Side-chain swaps in a minibinder against a mycobacterial CSD protein

The target was a CSD domain-containing protein from Mycobacteriaceae.

Target sequence, possibly one domain of the protein: MATTGTVRFWNPEEGWGVIDSPETPSGCWAHFTHIQADAVTAARGYRNVDDGQSVEFTWEKVPQDGYEFRVIGVWPAVDTLQ

Starting minibinder, 72 residues: MSEEERREYLRRRVERAKEELERILREKDLSKKERRIIKFLLGQAKHYHKLDELADVEILVDDMERVMKAVN

In silico complex, binder last:
């Protein structure tokens, strides 16, 4: 089930980061391959998110790199929804 | 296809795509965005064997091949 989170940090060189959410209190590990690519990403770049960005994501309780949770899929908030 | 067969198939695709993207970086007149994307993909391809899931490797190589077609 998808939930909303905030990107704690993103490491663009290594293509991973952590998402914060009440559903995943210790932090949720995310990989660039799990970011849903859109057809046009010119302003945001290839399969990346920014520190502090609001996202929607699905997760599983599977340890990864010291985090208790791992992202299954993540998609950035659409800033044109308004 | 067995997991080992799929892994070898994906490995060959990754190696071929790496070679082509490296050639494209050297030889093509690319935008800043295209150059950044290709450099990122090549960096990930160098460590593709560290990806736990073959599905993630397939996403990577699919993207590499898509970029190769887009910049030719």

Every structure and every effect on binding described here came from computation, and none from experiment.

The first trial made the swap Q44Y in the binder's second helix, where glutamine touched target F32 and hydrogen-bonded to the E14 backbone. The variant ranked higher and became the reference, the design to which later swaps were applied and compared. In a shifted pose, the tyrosine lay against target G15, F32 and Y46 and bonded to the R47 backbone. Its ring probably covered this aromatic patch more fully.

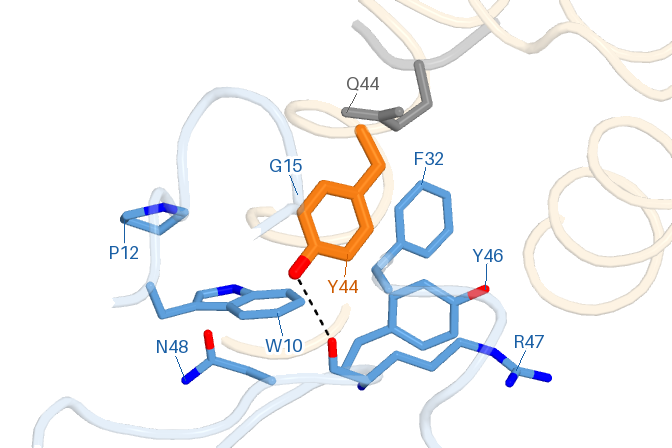
Q44Y, with the old side chain gray, the new one orange and target residues, including F32, Y46 and R47, blue. In every panel, a dashed line is a polar contact in that particular model; some don't hold up in repeat predictions, and the text doesn't count them.

The second trial introduced D52Y in a binder loop, where aspartate had no lasting target contact. Computed binding was essentially unchanged, and the swap was set aside. The tyrosine reached target W29 and Q64 and hydrogen-bonded to Q64 and D65, so new contacts alone did not guarantee a gain.

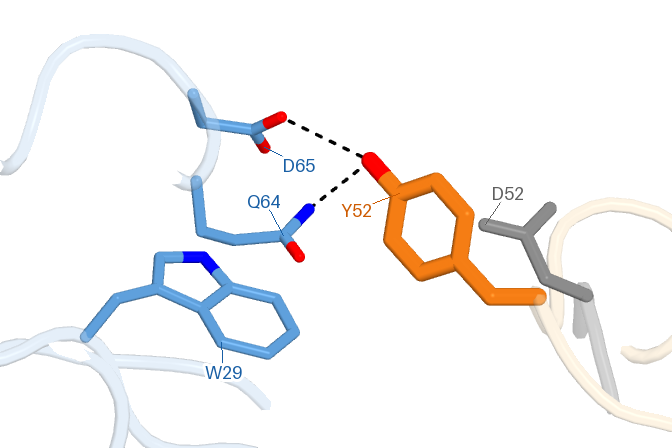
D52Y beside target W29, Q64 and D65.

F40S removed a second-helix ring that rested on target G45, Y46 and N48. The ranking held level, leaving the reference in place. The pose moved, and serine hydrogen-bonded to target Y46 while binder D63 lost its hold on that residue, so gains and losses may have cancelled.

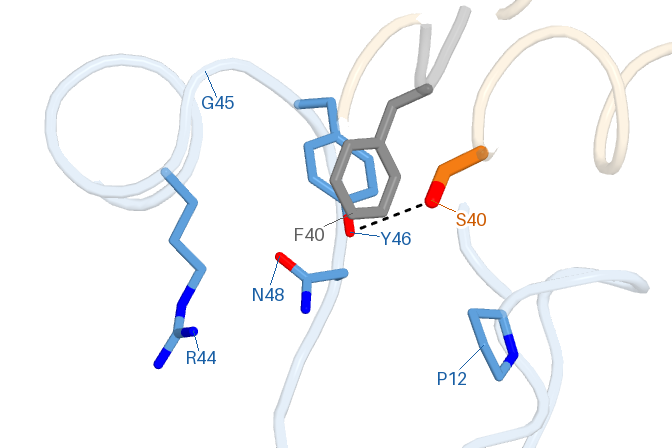
F40S near target G45, Y46 and N48.

In the third helix, L60R replaced a leucine lying against target F32 and Y46. The predicted effect was strongly negative. No reliable bound arrangement emerged, plausibly because a long, charged side chain was hard to bury against aromatic rings.

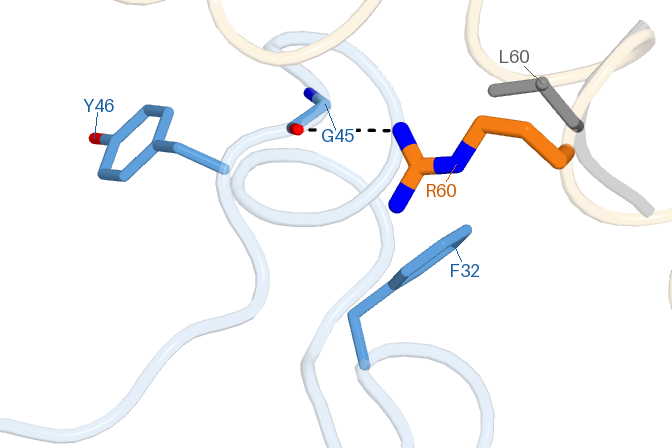
L60R with target F32, G45 and Y46.

L60K put lysine in place of the same leucine beside target F32 and Y46. This variant ranked far lower and could not be placed with confidence either. Together, the two trials suggested that the site needed a nonpolar residue.

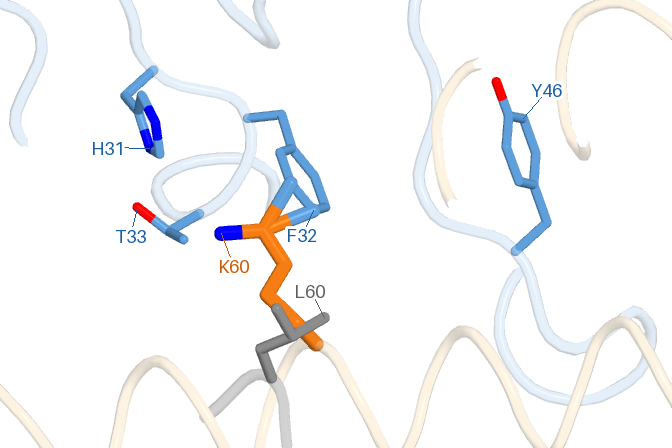
L60K among target H31, F32, T33 and Y46.

Y44S exchanged the binder tyrosine that covered target G15, F32 and Y46. Computed binding went down sharply, and the pose became uncertain. Serine retained a hydroxyl but was probably too short to span a gap that tyrosine or glutamine could cross.

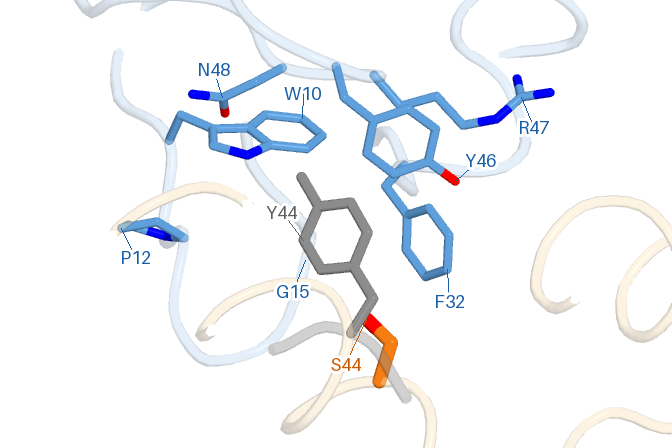
Y44S facing target G15, F32 and Y46.

The next trial, L41F, altered a second-helix leucine touching target Y46. The modelled interface deteriorated greatly, with no dependable pose. A rigid, bulkier ring may have crowded the space that leucine fitted.

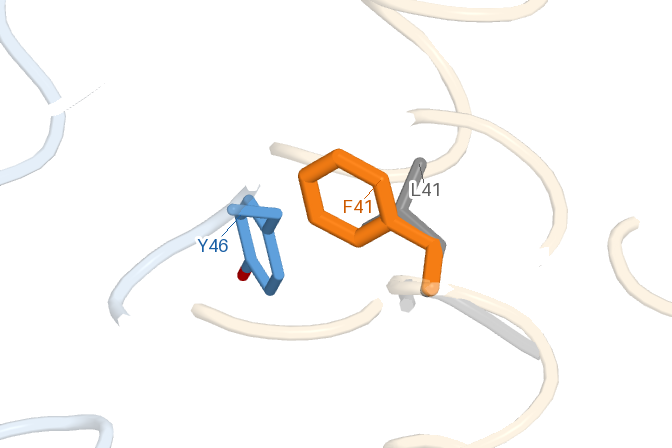
L41F by target Y46, with the variant overlaid on the earlier pose.

R36E reversed the charge of a second-helix residue lying along target R44 and G45. The swap was expected to reduce affinity. The binder's placement was unresolved, but repulsion between glutamate and target R44 was a plausible cause.

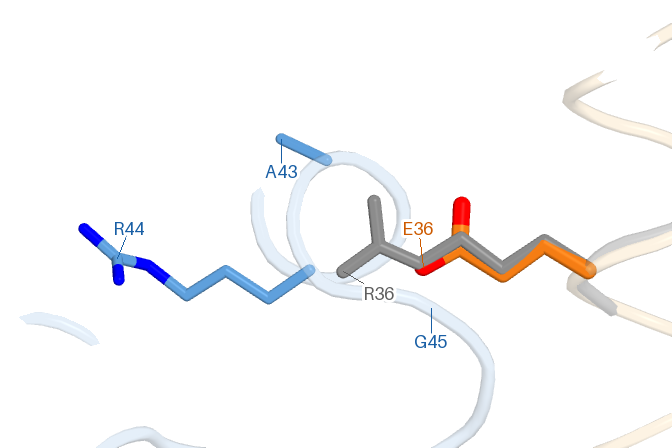
R36E near target R44 and G45, with the variant overlaid on the earlier pose.

L41M/L51F/D56L changed binder residues in the second helix, loop and third helix that touched target Y46, F32 and T33, respectively. The modelled interface improved, and this design became the reference. All three contacts persisted, and F51 also reached target H31. Elsewhere, binder H47 hydrogen-bonded to the target's E13 backbone, and binder D52 to target Q64. More nonpolar coverage of target H31 to T33 may have helped, although no single swap could be credited.

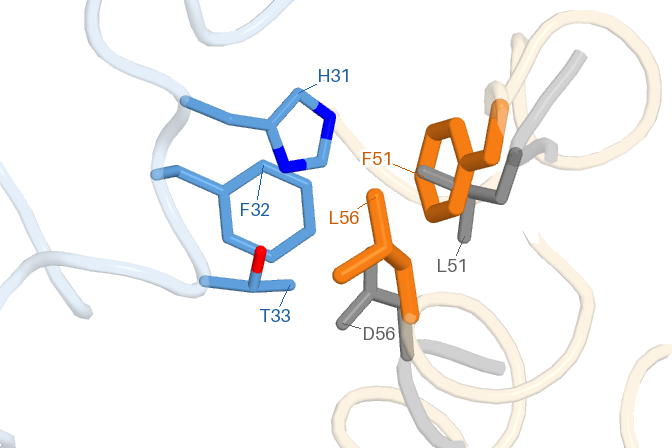
L51F and D56L against target H31, F32 and T33.

I59L moved a branch point in a third-helix side chain that contacted target T33. The design ranked lower. Leucine leaned on target R47 instead, suggesting that shape mattered for reaching T33 even between residues of equal size.

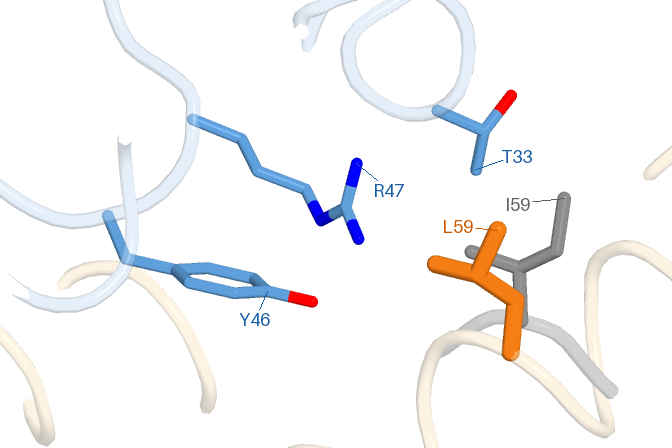
I59L with target T33, Y46 and R47.

F40L substituted leucine for the binder ring over target G45, Y46 and N48. The predicted effect was neutral, and the reference kept phenylalanine. Leucine met the same partners, and binder I37 gained contact with target G45. As with serine, an aromatic ring seemed dispensable here.

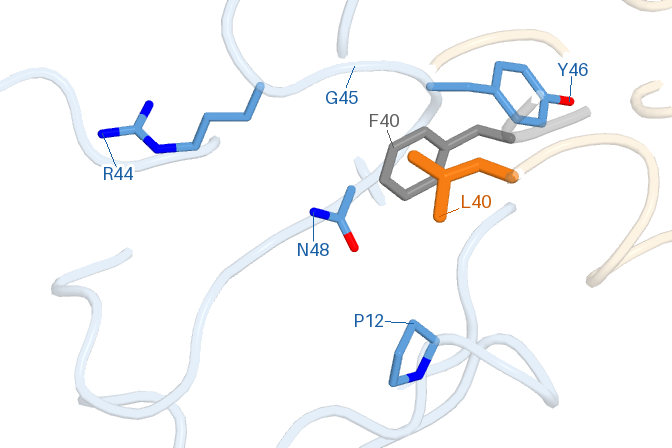
F40L alongside target G45, Y46 and N48.

R36V replaced the binder arginine, which by now rested only on target G45. Computed binding stayed about the same, and the swap was not adopted. Valine merely grazed G45, so the earlier glutamate penalty probably reflected the added negative charge more than the loss of arginine.

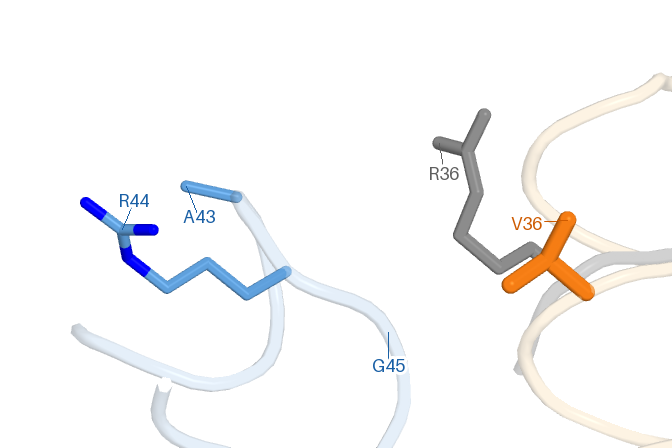
R36V next to target A43, R44 and G45.

F51A trimmed the binder loop residue that covered target H31 and F32. The predicted effect was negative. Alanine made no persistent contact, and binder D52 lost its bond to target Q64. A new salt bridge from binder E53 to target R70 apparently could not make up for the missing ring.

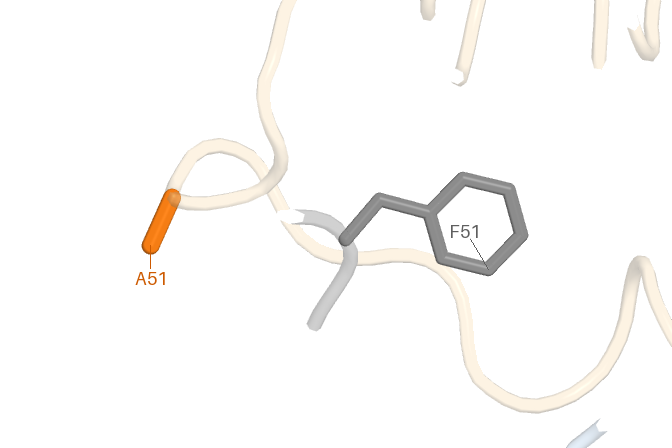
F51A, with the old binder overlaid on the new pose and no target residue near enough to draw.

L56P/I59V/D63E changed the third helix, where L56 and I59 touched target T33, and D63 hydrogen-bonded to target Y46 and formed a salt bridge with R47. Computed binding went down. Proline and glutamate preserved their predecessors' contacts, but valine left T33 and only brushed target Y46 and R47, and binder D52 lost its bond to target Q64. Either loss, or helix strain from proline, could have contributed.

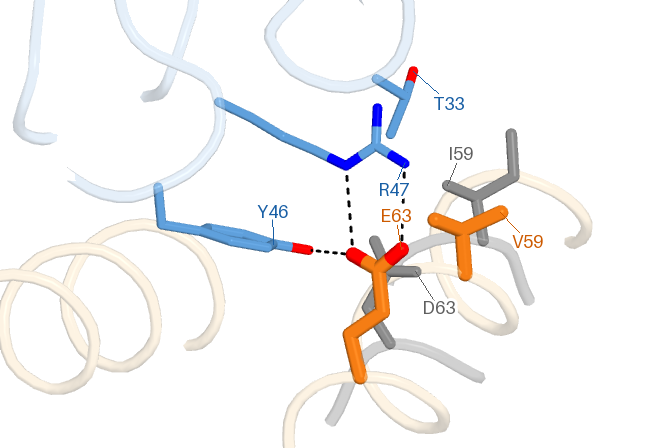
D63E and I59V near target T33, Y46 and R47.

D63L removed the binder carboxylate that engaged target Y46 and R47. It was expected to reduce affinity greatly, and no trustworthy complex was obtained. Leucine could supply neither the hydrogen bond nor the salt bridge, the likely reason for the drop.

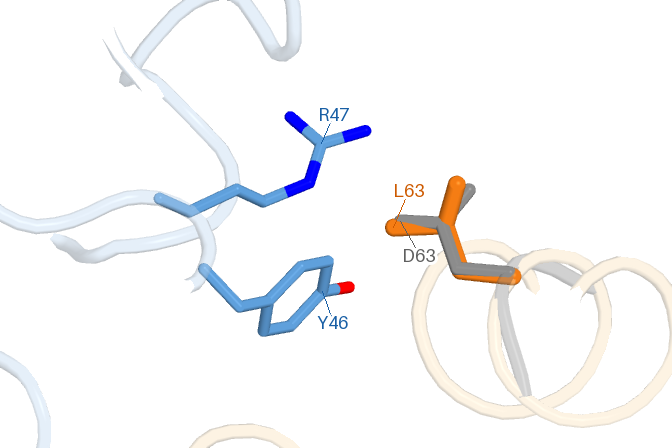
D63L by target Y46 and R47, with the variant overlaid on the earlier pose.

F40Y/F51E/L60D altered the binder's contacts with target G45, Y46 and N48 (from F40), H31 and F32 (from F51), and F32 and Y46 (from L60). The modelled interface deteriorated severely, leaving the pose in doubt. Acids at two nonpolar contacts were the likeliest cause, given the earlier charged swaps at position 60, but the effects could not be separated.

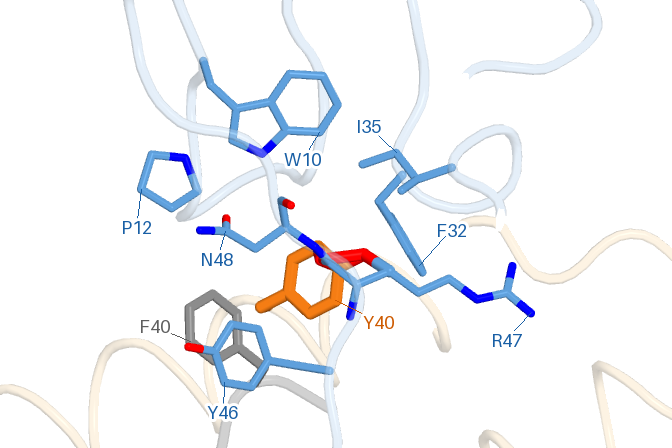
F40Y amid target W10, F32, Y46 and N48.

D52Y was then made in the current reference, where the aspartate hydrogen-bonded to target Q64. The design ranked far higher and became the new reference. Tyrosine nestled against target W29, H34, Q64 and R70 and hydrogen-bonded to H34, while binder Y44 gained a bond to target W10. The same swap had been neutral before L41M/L51F/D56L, so those changes may have positioned the loop to let the ring reach H34 and R70.

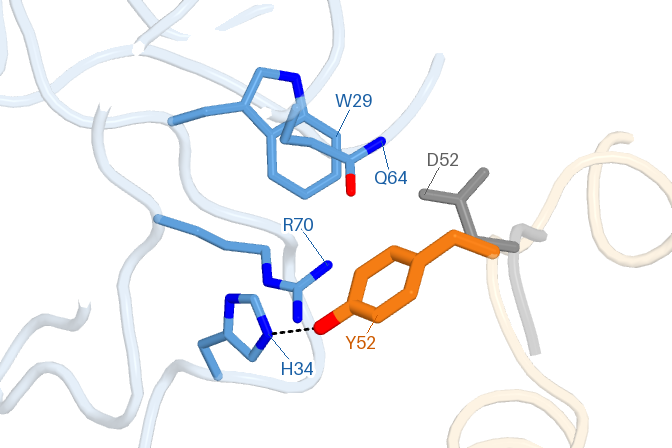
D52Y with target W29, H34, Q64 and R70.

Y44Q restored the binder's original glutamine where tyrosine touched target P12, E14, G15, F32 and Y46 and bonded to W10 and the R47 backbone. The ranking scarcely moved, and the reference retained tyrosine. Glutamine returned to target F32 and the E14 backbone, while binder K33, I37 and F40 rearranged their contacts. With the loop better anchored, the design perhaps depended less on Y44.

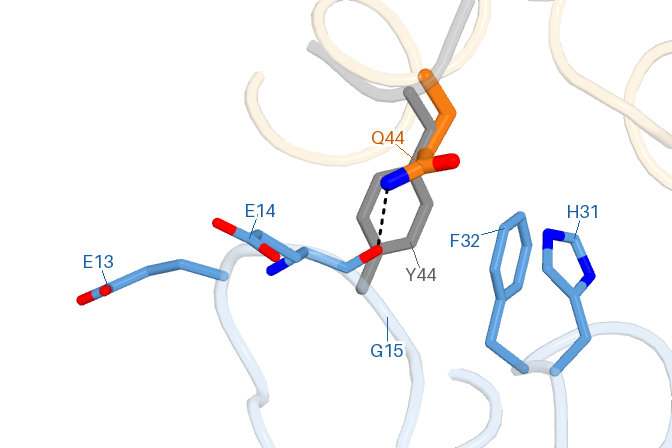
Y44Q near target E14, G15 and F32, with the old binder overlaid on the new pose.

F51H placed a more polar ring where the binder phenylalanine met target H31 and F32. Computed binding fell steeply. Histidine only skimmed target E14, and binder Y52 lost its contacts with target W29 and H34. This suggested that F51 both covered its own patch and held its neighbour in place.

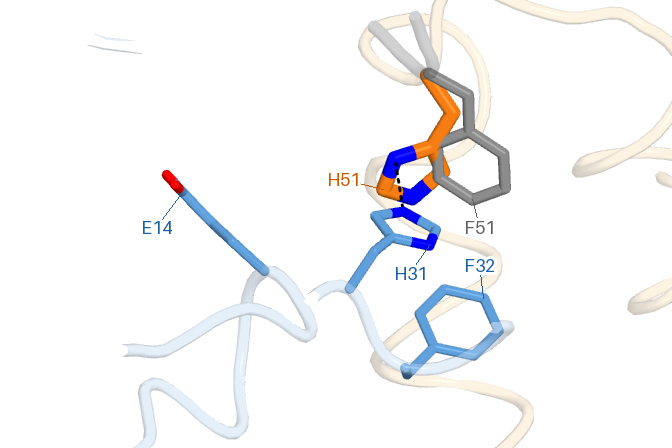
F51H beside target E14, H31 and F32.

The best design overall carried L41M/Q44Y/L51F/D52Y/D56L. It ranked far higher than the start, and its interface was predicted with confidence.

Final sequence: MSEEERREYLRRRVERAKEELERILREKDLSKKERRIIKFMLGYAKHYHKFYELALVEILVDDMERVMKAVN

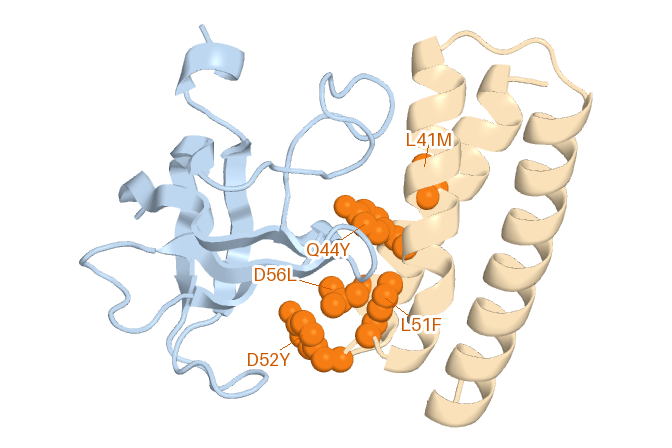
The final complex, with the target pale blue, the binder pale orange and the side chains changed from the start as orange spheres.

For this target, the predictions favored nonpolar coverage of F32 and Y46, extending over H31 and T33. On the binder, that meant leucine at 60, phenylalanine at 51, isoleucine at 59 and methionine or leucine at 41, with leucine at 56 supported only as part of a combined swap. They also favored an acid at binder position 63 to meet target Y46 and R47, and tyrosine at 52 against target W29 and H34, apparently provided that binder F51 supported it. Tyrosine at binder position 44 helped early, although glutamine served about as well in the final setting.

Binder position 40 tolerated smaller residues, and 36 accepted valine. The changes to avoid, by these predictions, were a charge at 60, an acid at 36, phenylalanine at 41, serine at 44, a small or polar residue at 51, and leucine at 59 or 63.